Client: What is the target, and where does the binder sit?

Consultant: It is a bacterial regulatory protein of the ArsR family. The binder, a nanobody, covers a patch of helices and loops with both hydrophobic and acidic side chains. All structures and binding effects here are computed predictions, not measurements.

Client: The target sequence is: MTITLPNPTSRQQSTCCTPTETTIPRPAESRDLARRLKALSDPTRLQLLQLVAAHPGGRACICDLTEPLGVTQPTVSHHMKLLAESGFVTREQQGKWAHYTIRPEALNDIGQRLASLSHPCS

The starting nanobody is: QLQLVESGGGLVQAGGSLRLSCTASGSTFIMGWFRQGPGKEREFVASIFVDDGTTYYADSVKGRFTISRDNAKNTLYLQMNSLKSEDTAVYYCAAWAFDSSGRLKSHWGKGTRVTVSS

Predicted structure:
Amino acid sequence: MTITLPNPTSRQQSTCCTPTETTIPRPAESRDLARRLKALSDPTRLQLLQLVAAHPGGRACICDLTEPLGVTQPTVSHHMKLLAESGFVTREQQGKWAHYTIRPEALNDIGQRLASLSHPCS
Amino acid sequence: QLQLVESGGGLVQAGGSLRLSCTASGSTFIMGWFRQGPGKEREFVASIFVDDGTTYYADSVKGRFTISRDNAKNTLYLQMNSLKSEDTAVYYCAAWAFDSSGRLKSHWGKGTRVTVSS
Repeated sequence: MTITLPNPTSRQQSTCCTPTETTIPRPAESRDLARRLKALSDPTRLQLLQLVAAHPGGRACICDLTEPLGVTQPTVSHHMKLLAESGFVTREQQGKWAHYTIRPEALNDIGQRLASLSHPCS
Repeated sequence: QLQLVESGGGLVQAGGSLRLSCTASGSTFIMGWFRQGPGKEREFVASIFVDDGTTYYADSVKGRFTISRDNAKNTLYLQMNSLKSEDTAVYYCAAWAFDSSGRLKSHWGKGTRVTVSS
């Protein structure tokens, strides 16, 4: 399964070249983006997120995440906690096992914010 | 029923190379290799995501082993270089596929024996 960044509309690209429409992100917005990107920067954690996203409905039991990647359950639990704290998954305890559901809106938001940097007004 | 057939095991001198193969009878989402040495528990060796080719390796084999897949032949490979005596084990092919309930279910081959002699 592949995460796809949204394409900007032609209207958005047209208004990008208008100086009065330029808005510099506030420092708190940049710190929040950096925090979220840092949560995705670990190869194992990103692989775990990809595995959750590949499950139907974007939802996986922690018990299904350990063996395919060769990581221990405490290690998986640690990585998933970091992803949940940064807003990329939600966690639900169902009896003995935690379940994680991907939040695609969080990933889409990061994709859109990064894509806006790749479309300079020139 | 998904079936996995391994081949390529054998006797090899330390420092030598072997290539293991595993043919799957159906669609898979992740494939991988595990091994079980004498008196040890089964351990992860390497895995590969079928759709984009992303790989993951145990630290003990990183740089020496390469996992790969031929999609046309539905065949998984493990190229094992610079073999050491501690690599002696039965090597198992594993595959993960989603069942009708959406659970990722594991499937295992019968294993192929690799013996590394000094």

Consultant: Numbering is sequential along each chain, with no antibody scheme. Every substitution is in the binder, and each mutant is built on and compared with the reference, the best design so far.

Client: Binder W96 rests on target E67 and P68, and F98 on target H55 and P56. Is W96V/F98H predicted to bind worse than the starting reference?

Consultant: Yes, worse, with no reliable binding pose. Valine is much smaller and histidine more polar, so packing probably suffers, though neither can be blamed alone.

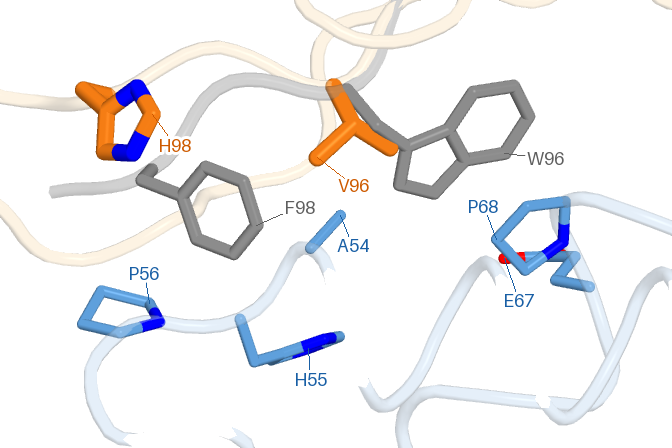
W96V/F98H overlaid on the reference pose near target H55, P56, E67 and P68, with old side chains gray, new ones orange and target residues blue. In every panel, a dashed line is a polar contact in that particular model; some don't hold up in repeat predictions, and the text doesn't count them.

Client: Binder I30 touches target P68, while D51 has no steady partner. True or false: I30V/D51Y is expected to favor binding.

Consultant: False; predicted binding is about the same, so the reference stays. V30 keeps the contact and Y51 grazes target Q50. Binder T54 gains packing against target Q47, and Y56 a hydrogen bond to the target P43 backbone, without evident benefit.

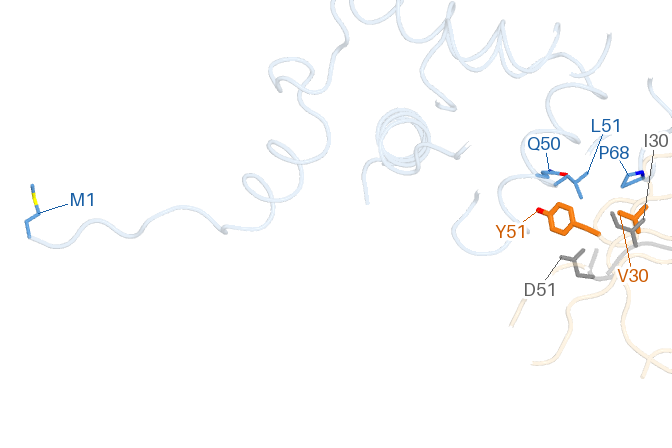
I30V/D51Y near target Q50, L51 and P68.

Client: I30L/F49L changes that same isoleucine, plus the ring lying against target Q47, L51 and L69. Is predicted affinity enhanced?

Consultant: No, diminished, and no dependable pose emerges. Both positions stay hydrophobic, which suggests that shape matters in at least one.

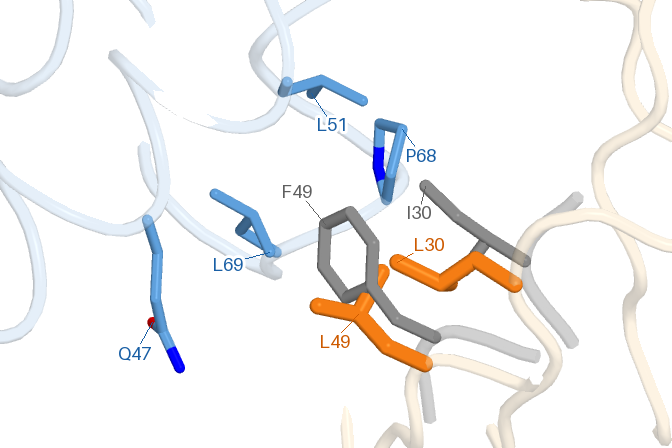
I30L/F49L near target Q47, L51, P68 and L69.

Client: Binder S47 hydrogen-bonds to the backbone of target P68, and Y56 leans on target L69. Is S47R/Y56F modelled as a worse binder?

Consultant: Yes, worse, and its placement is uncertain. Arginine may crowd the spot where serine fits, but its effect is not separated from the loss of the tyrosine hydroxyl.

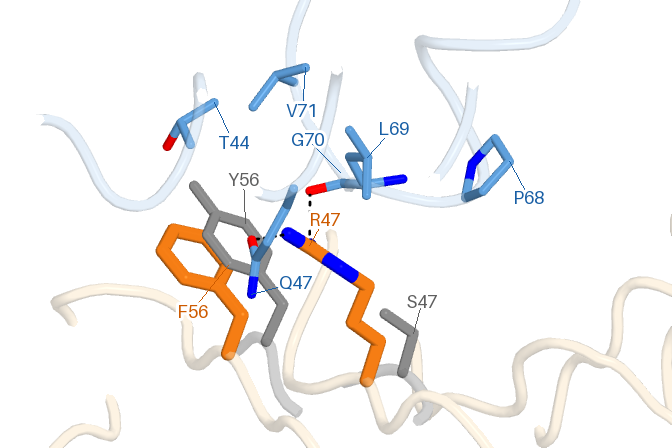
S47R/Y56F near target Q47, P68, L69 and G70.

Client: Binder T54 only brushes target Q47, while F98 covers target H55 and P56. True or false: T54D/F98L is predicted to favor binding.

Consultant: False; it is expected to disfavor binding, and gives no trustworthy pose. Losing the aromatic ring may cost packing, although this pair cannot establish that.

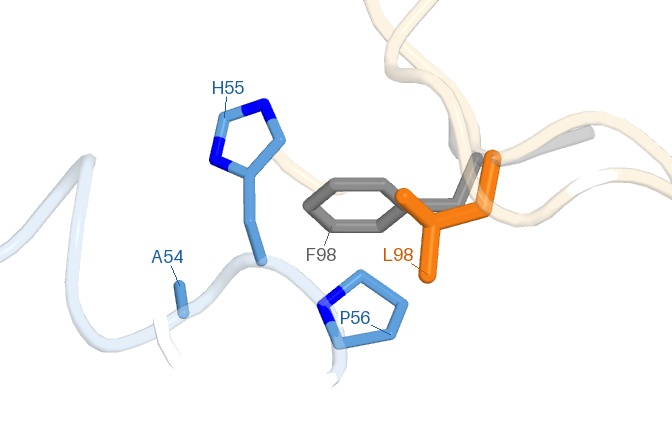
F98L near target A54, H55 and P56.

Client: Does I30R alone, at the contact with target P68, enhance computed affinity?

Consultant: No, it diminishes it, leaving the pose unresolved. A long, charged side chain probably suits this nonpolar contact less well than isoleucine or valine.

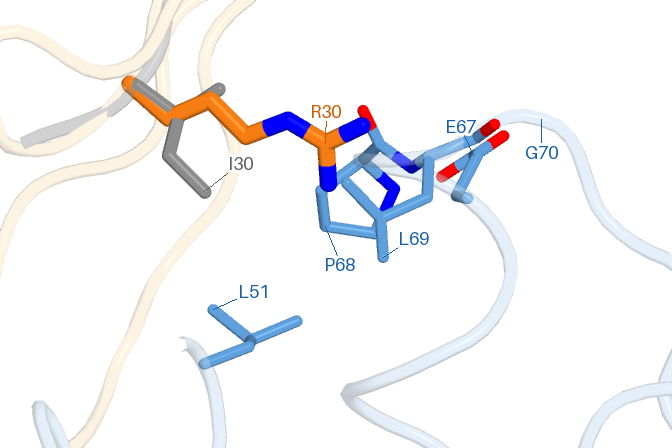
I30R overlaid on the reference pose near target L51, E67, P68 and L69.

Client: F49Y/R103Y alters the ring against target Q47, L51 and L69, and the arginine salt-bridged to target D64. Is predicted binding worse?

Consultant: Yes, worse, with no convincing pose. Burying a hydroxyl among leucines or removing the charge pair could each be responsible.

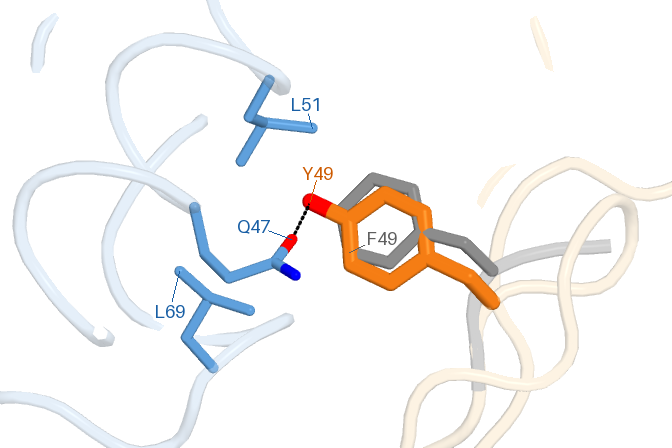
F49Y near target Q47, L51 and L69.

Client: S47T/T54D changes the serine bonded to the target P68 backbone and the threonine grazing target Q47. True or false: the predictions favor it.

Consultant: True, and it becomes the reference. T47 keeps the hydrogen bond and adds packing against target P68, while D54 has no steady contact. Binder R103 gains packing and L104 a backbone hydrogen bond, both with target D64, though binder R42 loses its salt bridge to target E67. Threonine's extra methyl plausibly helps, but is not tested alone.

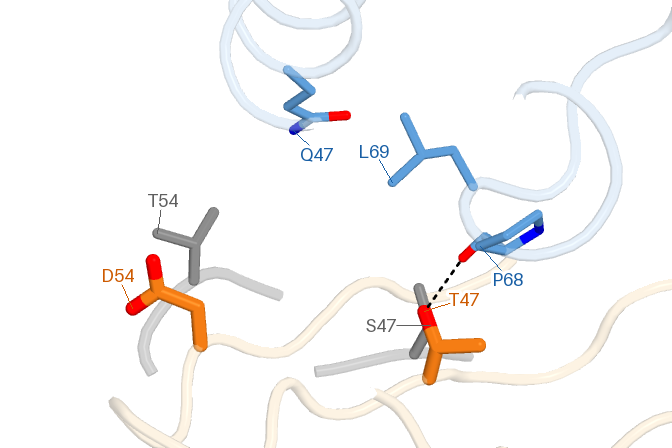
S47T/T54D near target Q47, P68 and L69.

Client: Binder Y56 now lies against target Q47 and L69. Does Y56W show enhanced affinity in the predictions?

Consultant: Yes, enhanced, and it is carried forward. W56 spans target P43, T44 and L69, and hydrogen-bonds to the L69 backbone. The indole seems to suit this patch by offering both a broader face and a hydrogen-bond donor.

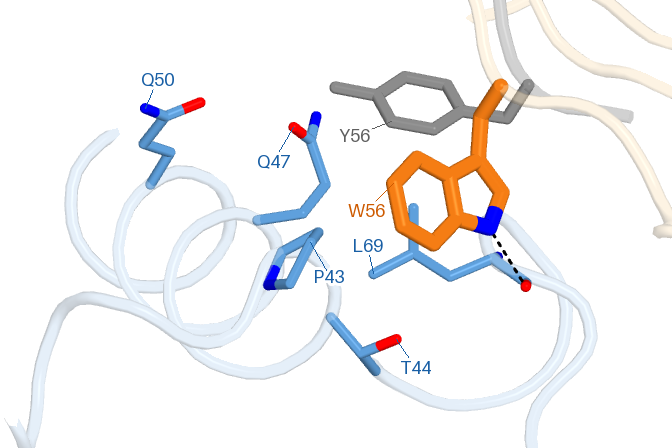
Y56W near target P43, T44, Q47 and L69.

Client: Binder S106 scarcely reaches target E67. Is S106K expected to bind worse than the reference?

Consultant: Yes, far worse. K106 forms a salt bridge with target E67, and binder F49 gains contact with target L51. However, binder W56 and L104 lose their hydrogen bonds, and R103 its packing against target D64. The new charge pair may pull the binder away from more valuable contacts.

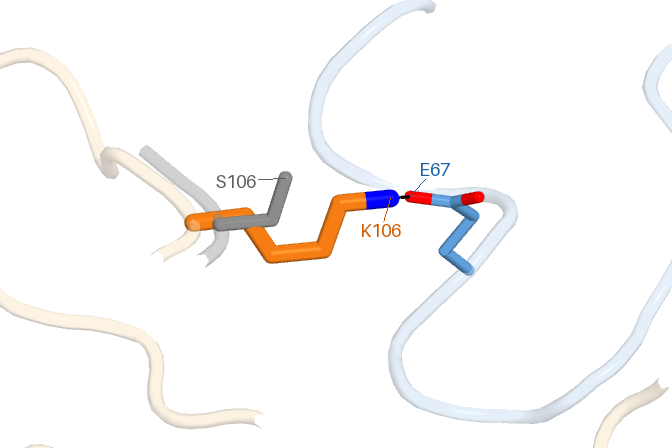
S106K near target E67.

Client: Neither D51 nor A97 in the binder touches the target steadily. True or false: D51E/A97V is computed to favor binding.

Consultant: True, and both join the reference. Neither new residue makes a steady contact either. Binder F49 trades target Q47 for L51, and binder L104 leaves target H55. These shifts do not clearly explain the gain.

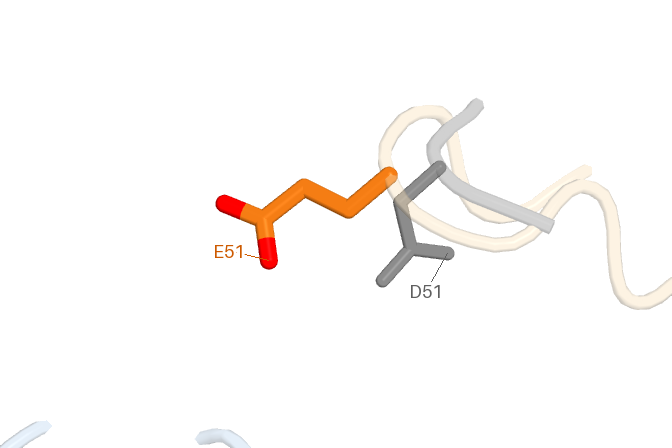
D51E, with no target residue close enough to be drawn.

Client: Binder M31 has no steady partner, and F49 sits on target L51. Does M31Q/F49L enhance modelled affinity?

Consultant: No, it is diminished. Q31 makes no steady contact, and L49 meets target A54 instead. Binder F29 and R103 pick up target H55 and C63, but binder W56 loses its hydrogen bond and its packing against target P43 and T44. F49 may help seat W56, though M31Q could also contribute.

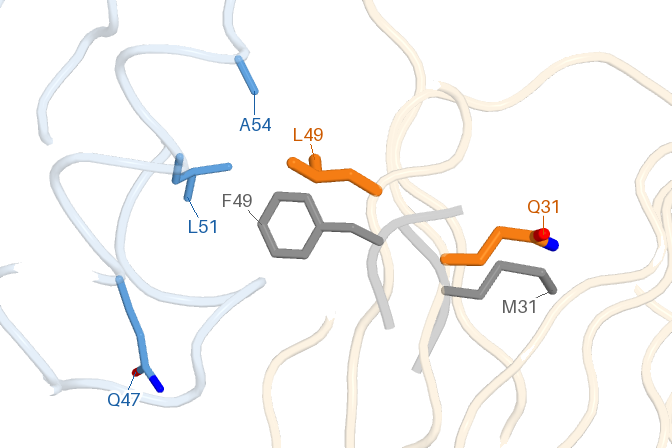
M31Q/F49L near target Q47, L51 and A54.

Client: F98Y adds a hydroxyl to the ring against target H55 and P56. Is this mutant predicted to bind worse?

Consultant: Yes, far worse. Y98 retains both contacts and even hydrogen-bonds to target H55, so the contacts do not explain it. Perhaps stripping water from the hydroxyl costs more than the bond returns.

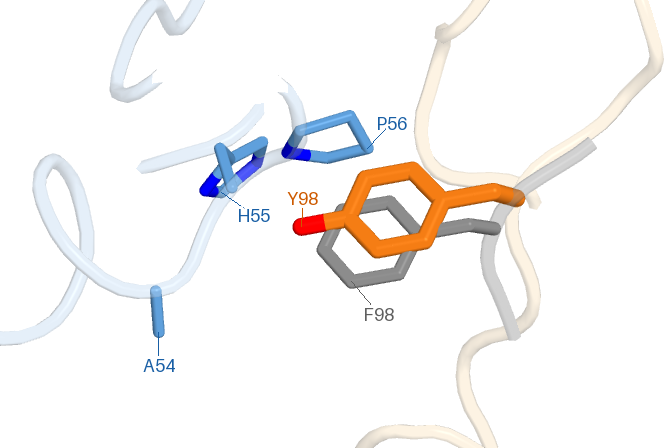
F98Y near target A54, H55 and P56.

Client: Binder R103 packs and pairs its charge with target D64, while S106 skims target E67. True or false: R103Y/S106K is expected to favor binding.

Consultant: False; predicted binding is much worse. K106 bridges to target E67 and binder F49 gains target L69, but Y103 has no steady contact. Binder L104 lets go of target D64, and W56 loses its hydrogen bond. S106K is already harmful alone, so the share due to R103Y is unclear.

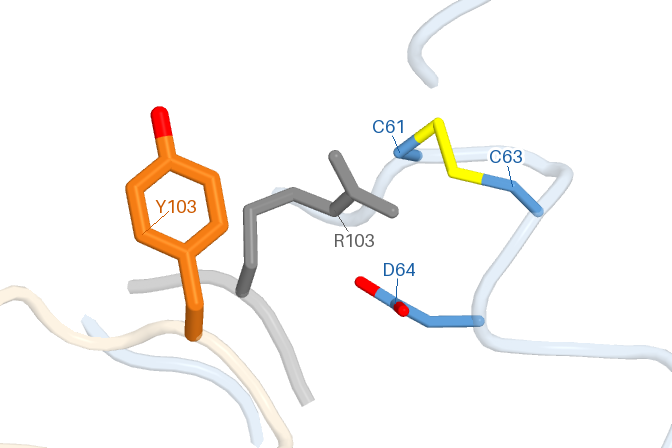
R103Y near target C61, C63 and D64.

Client: F98L/S106K replaces the ring on target H55 and P56 and the serine beside target E67. Is computed affinity enhanced?

Consultant: No, greatly diminished. L98 holds only target P56, and although K106 again pairs with target E67, binder R103 loses packing against target D64. The lysine could account for the drop, with the smaller leucine possibly adding to it.

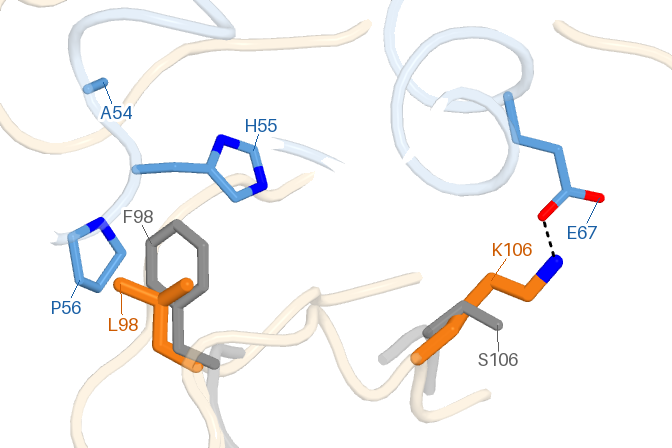
F98L/S106K near target H55, P56 and E67.

Client: Binder D54 lightly touches target Q47 and Q50. Is D54R modelled as binding worse?

Consultant: No, it is about equivalent, and the reference stays. R54 packs against target Q50 and hydrogen-bonds to it. At what seems to be the interface rim, that bond may simply replace one to water.

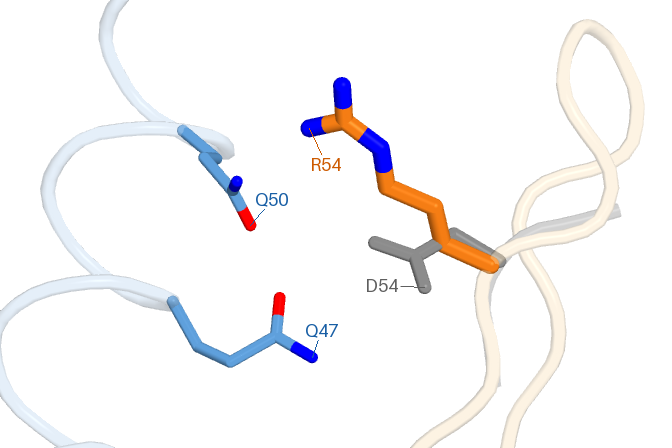
D54R near target Q47 and Q50.

Client: True or false: D54L, at that same glancing contact with target Q47 and Q50, is predicted to favor binding.

Consultant: False; expected binding is essentially unaffected, so D54 stays. L54 only brushes the same glutamines, while binder F49 and W108 gain contacts with target Q47 and E67, respectively. This position appears tolerant of either charge or none.

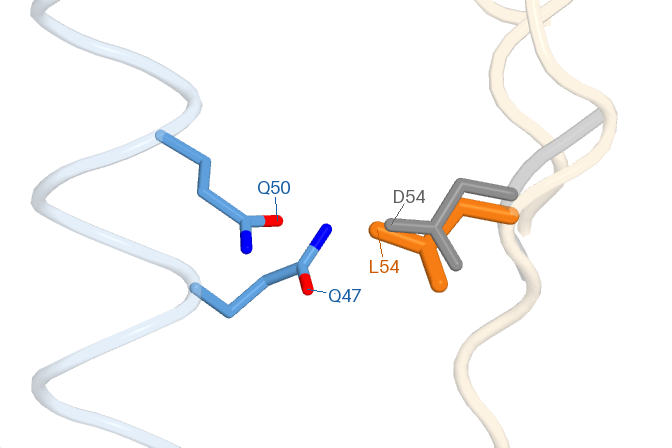
D54L near target Q47 and Q50.

Client: Binder T47 nestles against target P68 and bonds to its backbone. Does T47Y enhance predicted affinity?

Consultant: No, it is sharply diminished, with no reliable pose. Tyrosine is probably too large for this space and cannot put its hydroxyl where threonine does.

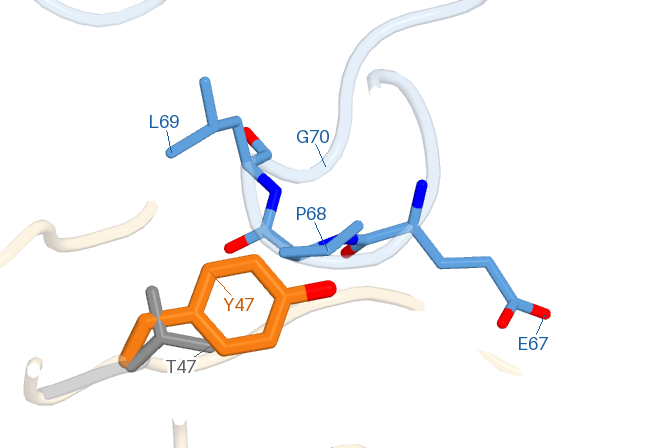
T47Y overlaid on the reference pose near target E67, P68, L69 and G70.

Client: Binder F98 covers target H55 and P56, while L104 packs against target D64 and bonds to it through its own backbone. Is F98D/L104D expected to bind worse?

Consultant: Yes, far worse, and it cannot be placed with confidence. The aspartates remove hydrophobic surface and are likely repelled by the target's acidic side chains, though their separate effects are unknown.

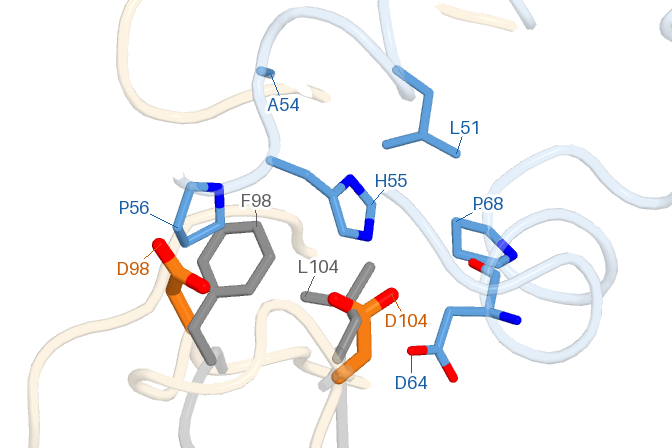
F98D/L104D overlaid on the reference pose near target H55, P56, D64 and P68.

Client: Which design is best overall?

Consultant: The one carrying S47T/D51E/T54D/Y56W/A97V. It is predicted to bind far better than the start, with moderate confidence in its interface. Its sequence is: QLQLVESGGGLVQAGGSLRLSCTASGSTFIMGWFRQGPGKEREFVATIFVEDGDTWYADSVKGRFTISRDNAKNTLYLQMNSLKSEDTAVYYCAAWVFDSSGRLKSHWGKGTRVTVSS

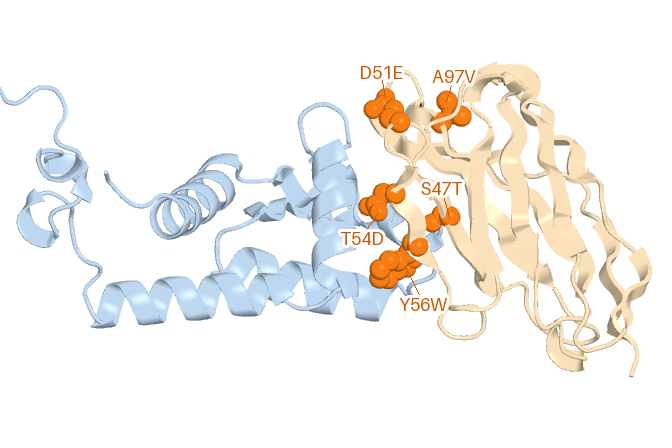
The final complex, with the target pale blue, the binder pale orange and side chains that differ from the start as orange spheres.

Client: What does this target want from a binder?

Consultant: The predictions favor broad aromatic packing, secured by hydrogen bonds to the target backbone. Binder position 56 does best with tryptophan, covering target P43, T44, Q47 and L69. Position 47 suits a small hydroxyl-bearing residue, threonine in the best design, against target P68. Phenylalanine is favored at 49, on target L51, and at 98, on target H55 and P56.

Binder R103 and L104 hold target D64 with a positive charge, packing and a backbone hydrogen bond, and W96 covers target E67 and P68, though all three are changed only in paired substitutions. Binder F29, F34 and F44 add aromatic contacts whose importance is untested. Position 54 is permissive, and D51E/A97V helps without steady contact.

The predictions argue against bulk at binder position 47, arginine at 30, tyrosine at 98, lysine at 106, and aspartates at 98 and 104 together. They favor preserving the existing fit over adding a salt bridge that disturbs it.